# Reshaping an antibody against an archaeal UPF0033 protein

A phenylalanine on a loop is the only aromatic residue at this binding site, which otherwise mixes nonpolar, polar and charged side chains from loops and helices. It belongs to our target, a UPF0033 domain-containing protein from Archaea.

Target sequence: MTPRADKQLNCVRMFCPMPVIKTKVELEKLQVGQILEIIADDPAAELDLPSLAKSTGHEVVAVEKTDKDIHVFIKKIK

Starting antibody Fv: VH: QVQLQESGPGLVKPSETLSLTCTVSGFSVSNAILHWVRQAPGKGLEWLGVIYFNGTTRYNTPFTSRLTISVDTSKNQFSLKLSSVTAADTAVYYCARIIWGTFDHWGQGTLVTVSS VL: EIVLTQSPDFQSVTPKEKVTITCRASQSVEYALHWYQQKPDQSPKLLIKHATTLESGIPSRFSGSGSGTDFTLTINSLEAEDAATYYCQQSYDKLLTFGQGTKLEIK

Predicted starting complex, target first:
């Protein structure tokens, strides 16, 4: 079951590190407990976004891949 | 503990194929994004291309017809083949790992000379 | 292709002085601009990532600033070991590019 997201960030046609940079900014705007969905089509995002969540103390609650893109769901923890 | 090391012949004849291997330790090539960069003597850095953990490659425009980057997960290695070389391909060749758009670890570099 | 133009190409500097190197991009790279130091016969070393973030283990005398098209690397109080060639690199575009380099020599 796909988690509900409070906000969506579209990073399609962006390349490393732009999805990480944009995600970092958007997570700062959220309240604790809110979920951000990031959509990216750079393969790097599959490694980069979970790494960002781990390094900033947030939680990856789901990762969903399609033929063309990846959807990463990050919950703001602090 | 993260290390990358280039290996291969230091001398290649014109029109032949330059072949290099990068041996990686401290991380798995199947979980990494790996690049080749070169530097002609006395010149600046030139990006050649990338291979992603999923096997996808992307090459700098001048090299799209001559460059092949591949990975061997069983040996924890990735490689470069550059066909139809000329003297202009003489350079120090580096393998490097990219993390969030930056090259945080580089090999020591290996000089390849293209000469008769 | 995004062209990165560094200035100056070469600078002879005195220890303890403040040194400024610039990098101009032919189009906006937002914050996806990074700085490297390369000493003779060595591999490049990452100094500054994402325009302003100091890499772990790099002395605090190094700093980066800028966004978009105009970027600056600053060495606040130059030391003799800072004699090297400095490169900017962008990762905004699918094709990565480097600046042509700035060589610093100590007087």
């Amino acid at each position: 079951m796909t988690p509900r997201a409070d906000k969506q960030l579209n990073c399609v046609r962006m390349f490393c590190p732009m999805p990480v940079i944009k995600t970092k900014v958007e997570l700062e705007k959220l309240q604790v407990g809110q979920i951000l969905e990031i959509i990216a089509d750079d393969p790097a995002a599959e490694l980069d976004l979970p790494s960002l969540a781990k390094s900033t103390g947030h939680e990856v609650v789901a990762v969903e891949k399609t033929d063309k893109d990846i959807h990463v769901f990050i919950k703001k923890i602090k | 503990q993260v290390q990358l090391q280039e290996s291969g012949p230091g001398l290649v004849k014109p029109s032949e194929t330059l072949s290099l291997t990068c041996t990686v330790s401290g991380f798995s090539v199947s979980n990494a994004i790996l690049h080749w960069v070169r530097q002609a003597p006395g010149k600046g850095l030139e990006w050649l291309g990338v291979i992603y953990f999923n096997g996808t490659t992307r090459y700098n425009t001048p090299f799209t017809s001559r460059l092949t980057i591949s990975v061997d997960t069983s040996k924890n290695q990735f490689s470069l083949k550059l066909s139809s070389v000329t003297a202009a391909d003489t350079a120090v060749y580096y393998c490097a790992r990219i993390i969030w758009g930056t090259f945080d670890h580089w090999g020591q570099g290996t000089l390849v000379t293209v000469s008769s | 292709e995004i062209v990165l133009t560094q200035s100056p190409d070469f600078q002879s500097v005195t220890p303890k002085e403040k040194v400024t190197i610039t990098c101009r991009a032919s189009q906006s790279v937002e914050y996806a601009l990074h700085w490297y130091q390369q000493k003779p016969d060595q591999s490049p070393k990452l100094l500054i990532k994402h325009a302003t973030t100091l890499e772990s283990g790099i002395p605090s005398r190094f700093s980066g600033s800028g966004s978009g098209t105009d970027f600056t690397l600053t060495i606040n109080s130059l030391e003799a070991e800072d004699a090297a060639t400095y490169y900017c690199q962008q990762s905004y575009d699918k094709l990565l590019t480097f600046g042509q380099g700035t060589k610093l020599e100590i007087k």

Every structure and effect described here comes from a prediction model, and real binding may differ. Residues are numbered sequentially along each chain, not by an antibody scheme. Each mutant is built on, and compared with, the best design so far, called the template.

At the start, the light chain covers target F15, P17, M18 and K22. The heavy chain meets target V20 and much of the helical stretch from P43 to L52.

## 1. What does light-chain Y31G/K94E do?

Result: The pair is predicted to improve binding, and both edits enter the template.

Light-chain position 31, in CDR-L1, only grazes target I21, whether as tyrosine or glycine. Position 94, in CDR-L3, reverses its charge but still rests against target F15, plausibly because lysine and glutamate both offer the ring a stretch of methylene groups. These unchanged contacts do not explain the gain, and this mutant alone cannot divide the credit.

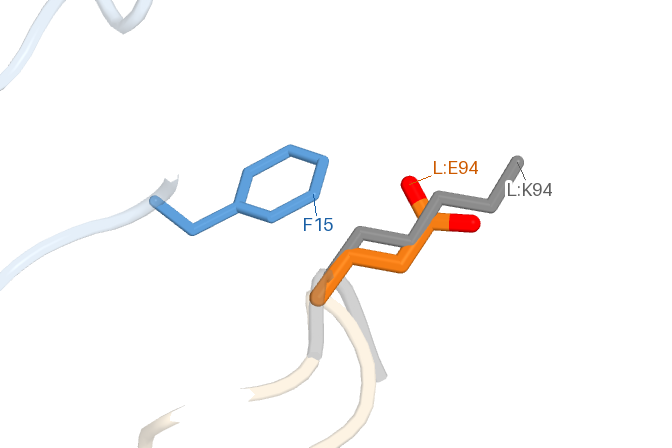
Light-chain K94E beside target F15, with the old side chain in gray, the new one in orange and the target in blue. The close-ups each come from a single predicted structure, whose polar contacts are dashed; some don't hold up in repeat predictions, and the text doesn't count them.

## 2. How does heavy-chain A32L fare?

Result: Predicted binding is much weaker.

The alanine in CDR-H1 just brushes target L47. With leucine there, the antibody can no longer be placed on the target with confidence. Although leucine suits a nonpolar neighbor chemically, the loop may lack room for it.

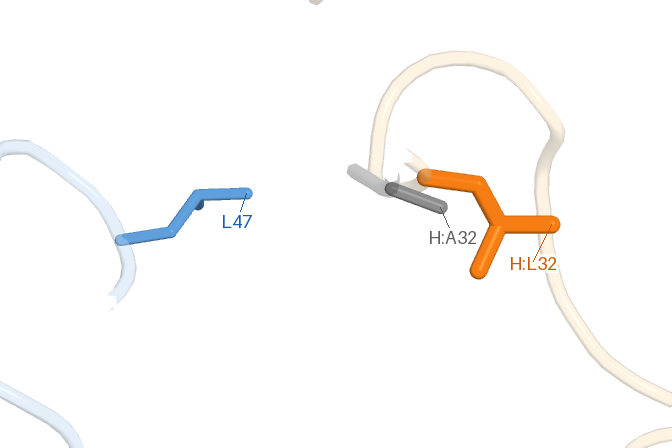
Heavy-chain A32L overlaid on the template's pose, near target L47.

## 3. What happens with heavy-chain I33N/light-chain E94T?

Result: Together, these edits are predicted to impair binding severely.

Heavy-chain I33, in CDR-H1, sits against target A44 and L47, while light-chain E94 meets target F15. The mutant has no reliable binding pose. Asparagine brings a polar amide to a greasy patch, and threonine shortens the reach toward F15, so either could be responsible.

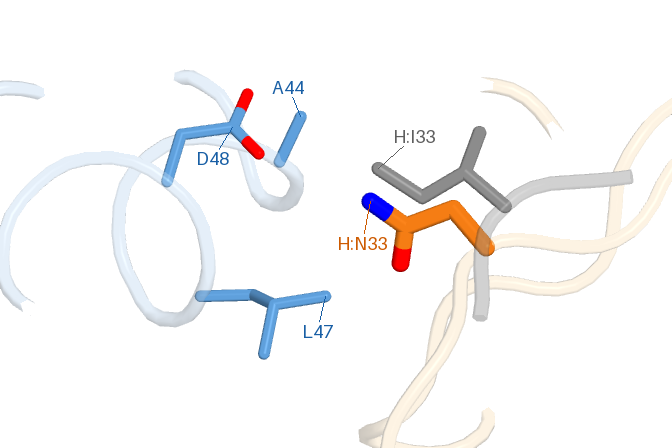
Heavy-chain I33N with target A44, L47 and D48.

## 4. What does a ring do in heavy-chain G101Y?

Result: It is predicted to diminish binding sharply.

This CDR-H3 glycine lies close to target C16 and P17, making only faint contact. With tyrosine, no convincing complex emerges. The target loop probably passes too near the antibody backbone to admit a ring.

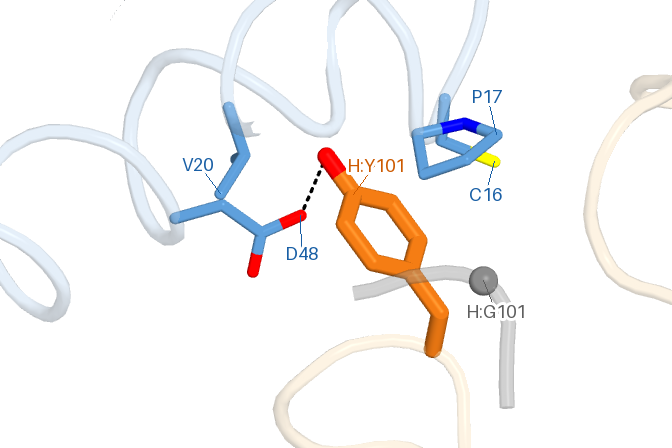
Heavy-chain G101Y with target C16, P17, V20 and D48.

## 5. What comes of heavy-chain W100F/light-chain S91I?

Result: Predicted binding is far weaker than the template's.

Heavy-chain W100, in CDR-H3, spreads across target V20, D48, S51 and L52. Light-chain S91, in CDR-L3, skims target F15, C16 and P17. The mutant's placement is uncertain. Phenylalanine may cover too little surface, or isoleucine may crowd the target loop, but the two effects cannot be separated.

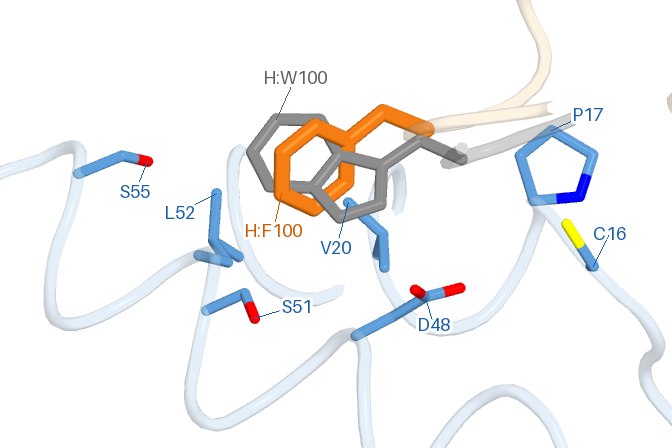
Heavy-chain W100F among target residues including V20, D48, S51 and L52.

## 6. What does a hydroxyl change in heavy-chain F53Y?

Result: The edit is predicted to impair binding greatly.

In CDR-H2, the phenylalanine lies against target P43, E46 and L47. Tyrosine only adds a hydroxyl at the ring's tip, yet the model finds no dependable pose. The longer side chain may not fit, or its hydroxyl may land where it has no partner.

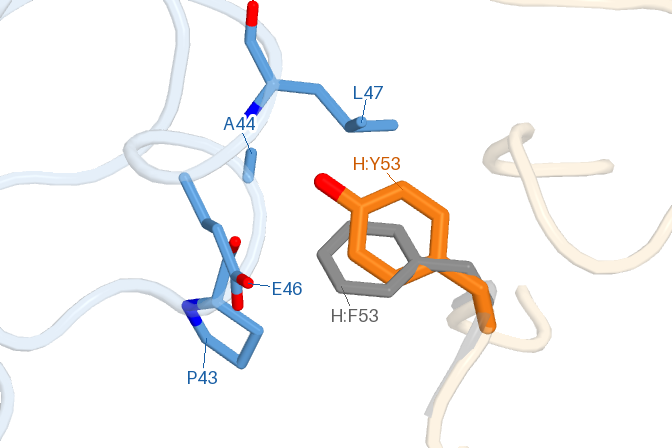
Heavy-chain F53Y overlaid on the template's pose, with target P43, A44, E46 and L47.

## 7. How does heavy-chain W100I compare?

Result: Isoleucine is predicted to diminish binding substantially.

It keeps tryptophan's contacts with target V20 and D48, adds P17 and forms a backbone hydrogen bond to D48. However, it loses target S51 and L52. The broad indole's reach along that helix seems to be worth more than the new contacts, so an added hydrogen bond need not mean a better design.

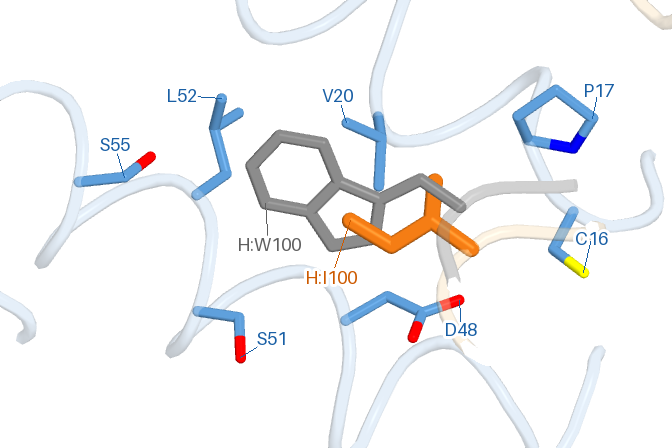
Heavy-chain W100I among target residues including P17, V20, D48, S51 and L52.

## 8. What about heavy-chain W100L?

Result: Predicted binding is again much weaker.

Where tryptophan links target V20 to D48, S51 and L52, leucine yields no trustworthy arrangement. Leucine and isoleucine are both hydrophobic, which suggests that this position also needs the size and flat shape of the indole.

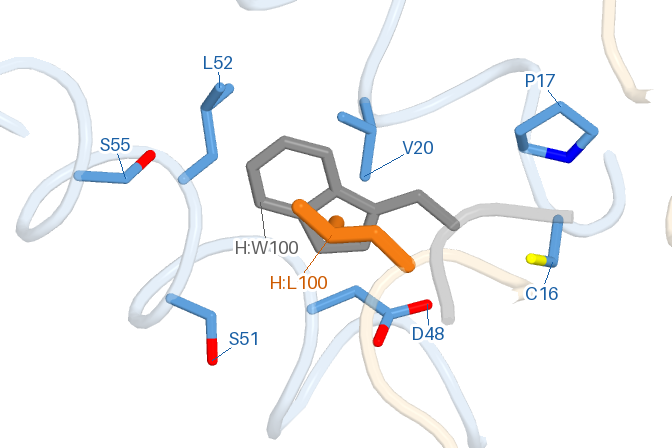
Heavy-chain W100L with nearby target residues, including V20, D48 and L52.

## 9. What is the effect of heavy-chain N54V?

Result: Valine is predicted to impair binding markedly.

The CDR-H2 asparagine has only a glancing contact with target P43, which does not explain why the mutant lacks a clear pose. One possibility is loop shape: asparagine readily adopts turn conformations that the beta-branched valine resists.

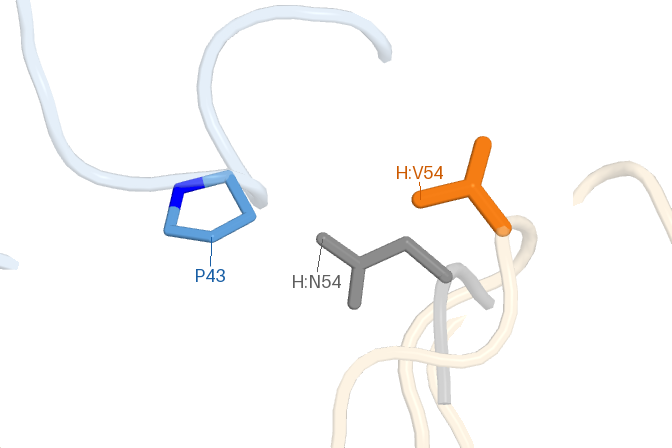
Heavy-chain N54V beside target P43.

## 10. How does heavy-chain G101W behave?

Result: This mutant's predicted binding is far weaker.

Glycine's close approach to target C16 and P17 gives way to a complex the model cannot settle. Tryptophan and tyrosine together point to a shortage of space here, though neither tells us how a small side chain would do.

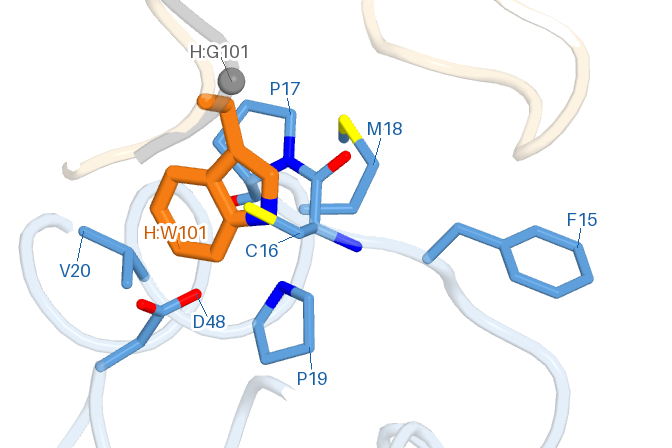
Heavy-chain G101W overlaid on the template's pose, with target F15 through V20 and D48.

## 11. What follows from heavy-chain A32I/Y52L?

Result: The combination is predicted to diminish binding greatly.

In the template, heavy-chain A32 is at the edge of target L47, and heavy-chain Y52, in CDR-H2, covers target P43 and A44. The mutant has no credible pose. Aromatic rings often stack well on proline, so losing one could be costly. But added bulk at position 32 is already unfavorable in mutant 2, and either edit could be the cause.

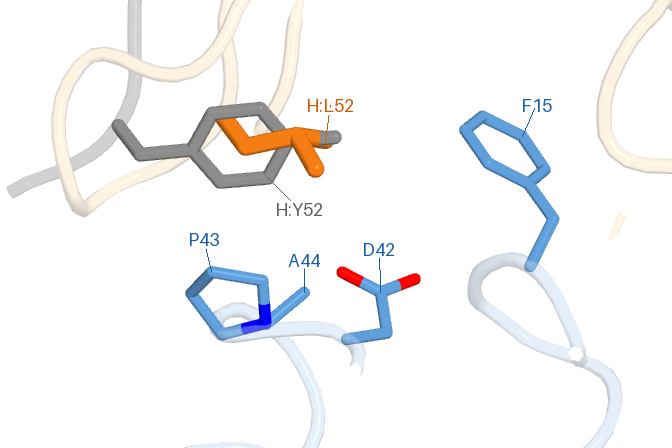
Heavy-chain Y52L with target F15, D42, P43 and A44.

## 12. What does light-chain L95N change?

Result: Predicted binding is stronger, and L95N joins Y31G/K94E in the template's light chain.

Neither leucine nor asparagine at this CDR-L3 position touches the target consistently, so the contacts offer no explanation. The effect may be indirect, perhaps through the shape of the loop carrying light-chain Y92 and E94, which meet target M18 and F15 respectively.

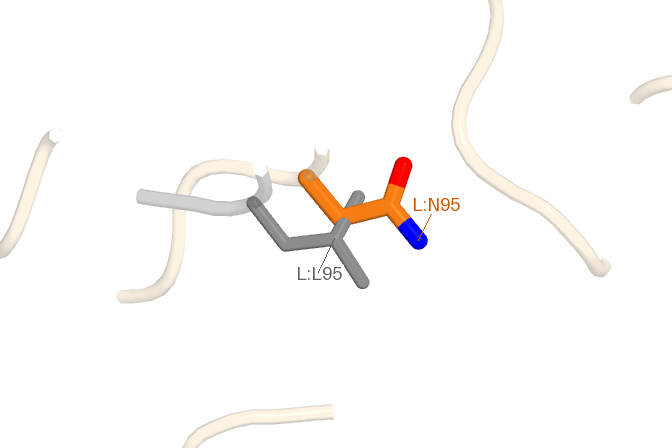
Light-chain L95N, with no target residue near enough to be drawn.

## 13. How does light-chain E94V fare?

Result: The swap is predicted to impair binding heavily.

Valine rests against target F15 just as glutamate does, so no lost partner accounts for the drop. A more hydrophobic residue is not automatically better beside an aromatic ring. A longer, flexible side chain may be able to lie along F15 while keeping its charged tip in water, which short, branched valine cannot do.

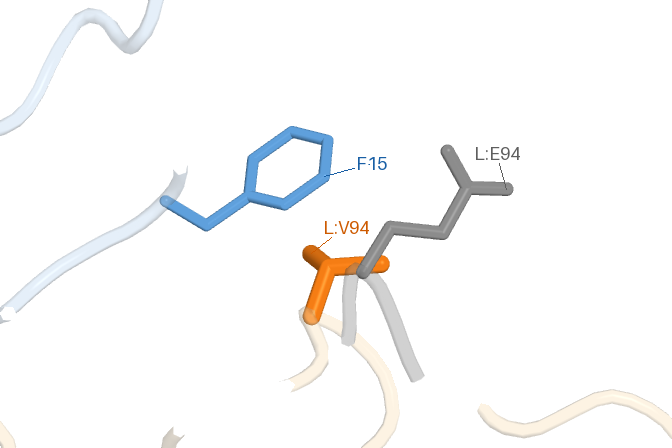
Light-chain E94V beside target F15.

## 14. What happens with heavy-chain I33L/light-chain A32Y?

Result: With both edits, predicted binding is much weaker.

Heavy-chain I33 fits against target A44 and L47, and light-chain A32, in CDR-L1, against target P17. The mutant cannot be positioned reliably. Leucine changes the branching at one snug contact and tyrosine adds considerable bulk at the other, so either might spoil the fit.

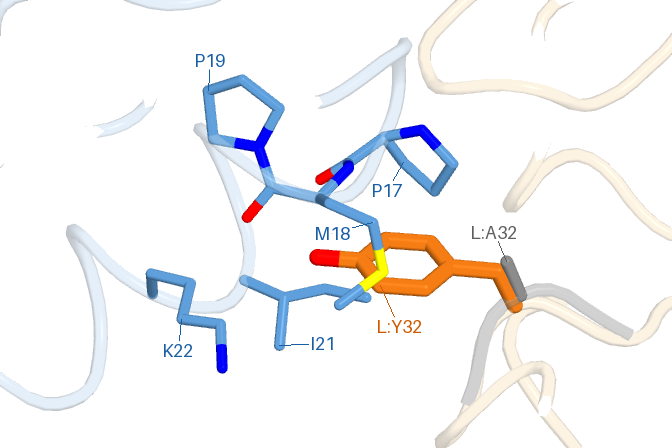
Light-chain A32Y overlaid on the template's pose, with target P17, M18, P19, I21 and K22.

## 15. What does a charge reversal do in light-chain E94K?

Result: Restoring the starting lysine is predicted to diminish binding, though less than valine does.

Both glutamate and lysine lean on target F15. This mutant isolates one edit from mutant 1 and shows that glutamate is preferred in the current template, while the contribution of light-chain Y31G remains unknown. Lysine's length may explain why it does better than valine, but the contacts reveal no reason for the charge preference.

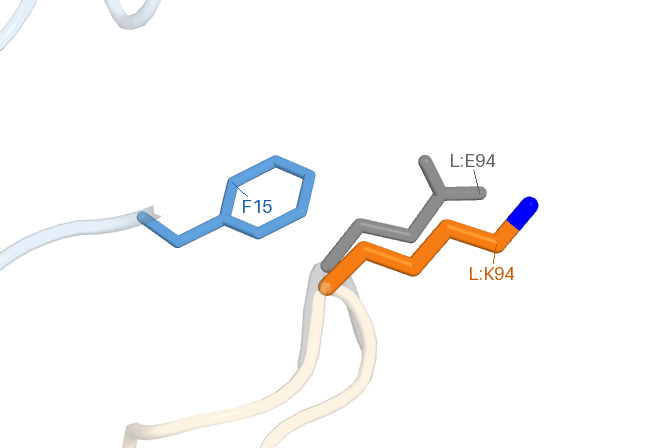
Light-chain E94K beside target F15.

## 16. What comes of heavy-chain W100R/light-chain E30V?

Result: The pair is predicted to impair binding severely.

Heavy-chain W100 spans target V20, D48, S51 and L52. Light-chain E30, in CDR-L1, touches target M18 and forms a salt bridge with target K22. No well-defined complex remains in the mutant. Arginine could in principle pair with D48, but it is a poor match for V20 and L52, and valine cannot make the salt bridge. Either change may contribute.

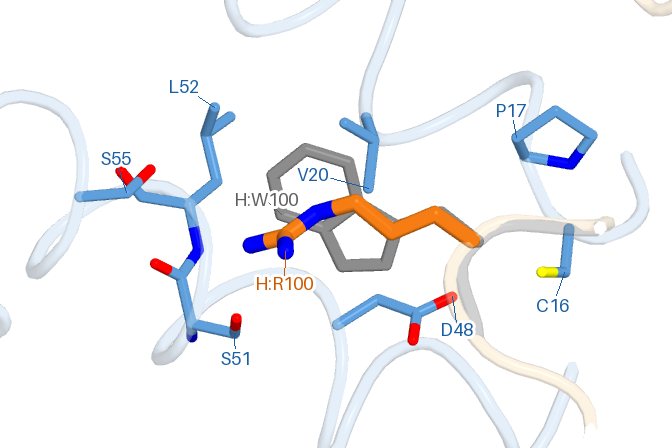
Heavy-chain W100R overlaid on the template's pose, among target residues including V20, D48, S51 and L52.

## 17. How does heavy-chain F53H compare?

Result: Histidine is predicted to boost binding, and the mutant becomes the template.

It preserves phenylalanine's contacts with target P43, E46 and L47 and adds a hydrogen bond to E46. Tyrosine can donate a hydrogen bond too, yet fares poorly in mutant 6. The likely difference is geometry: histidine carries its donor within a compact ring, whereas tyrosine's projects from the far end of a larger one.

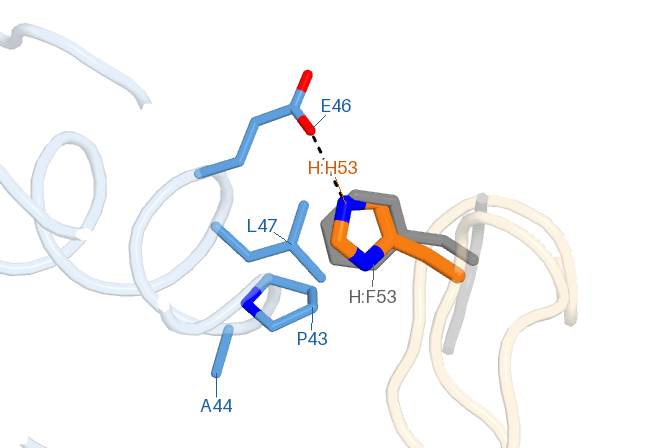
Heavy-chain F53H with target P43, A44, E46 and L47.

## What this target wants from a binder

The best design overall is mutant 17, which carries heavy-chain F53H and light-chain Y31G/K94E/L95N. Its predicted binding is far stronger than that of the starting antibody, although confidence in the modelled interface is only moderate.

Final design: VH: QVQLQESGPGLVKPSETLSLTCTVSGFSVSNAILHWVRQAPGKGLEWLGVIYHNGTTRYNTPFTSRLTISVDTSKNQFSLKLSSVTAADTAVYYCARIIWGTFDHWGQGTLVTVSS VL: EIVLTQSPDFQSVTPKEKVTITCRASQSVEGALHWYQQKPDQSPKLLIKHATTLESGIPSRFSGSGSGTDFTLTINSLEAEDAATYYCQQSYDENLTFGQGTKLEIK

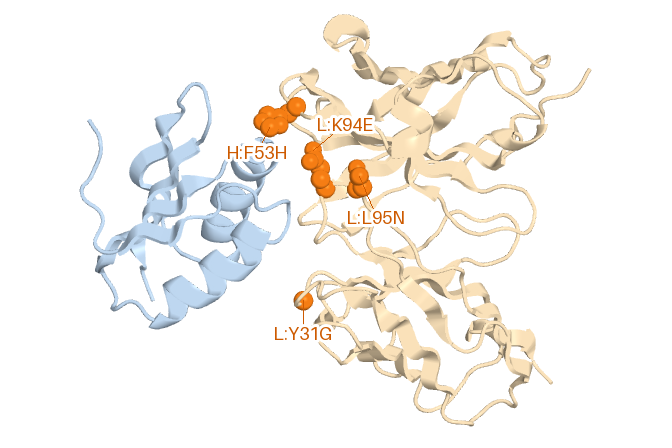
The whole final complex, with the target in pale blue, the antibody in pale orange and the side chains that differ from the start as orange spheres.

On the heavy chain, the predictions favor a broad tryptophan at position 100, reaching from target V20 to D48, S51 and L52. At heavy-chain position 53 they favor histidine, a compact ring that can hydrogen bond to target E46. Nonpolar heavy-chain I33 covers target A44 and L47, and aromatic heavy-chain Y52 covers target P43, though these two are only changed in paired edits.

On the light chain, the predictions favor glutamate at position 94 beside target F15, and asparagine over leucine at position 95, which has no steady contact. The best design also retains small light-chain A32 and the ring of light-chain H50 against target P17, aromatic light-chain Y92 against target M18, and acidic light-chain E30 paired with target K22. None of these four is tested alone.

The predictions argue against bulk at heavy-chain positions 32 and 101, where a light touch probably reflects tight space. They also disfavor smaller aliphatic replacements for heavy-chain W100, tyrosine at heavy-chain position 53, and valine at either heavy-chain position 54 or light-chain position 94.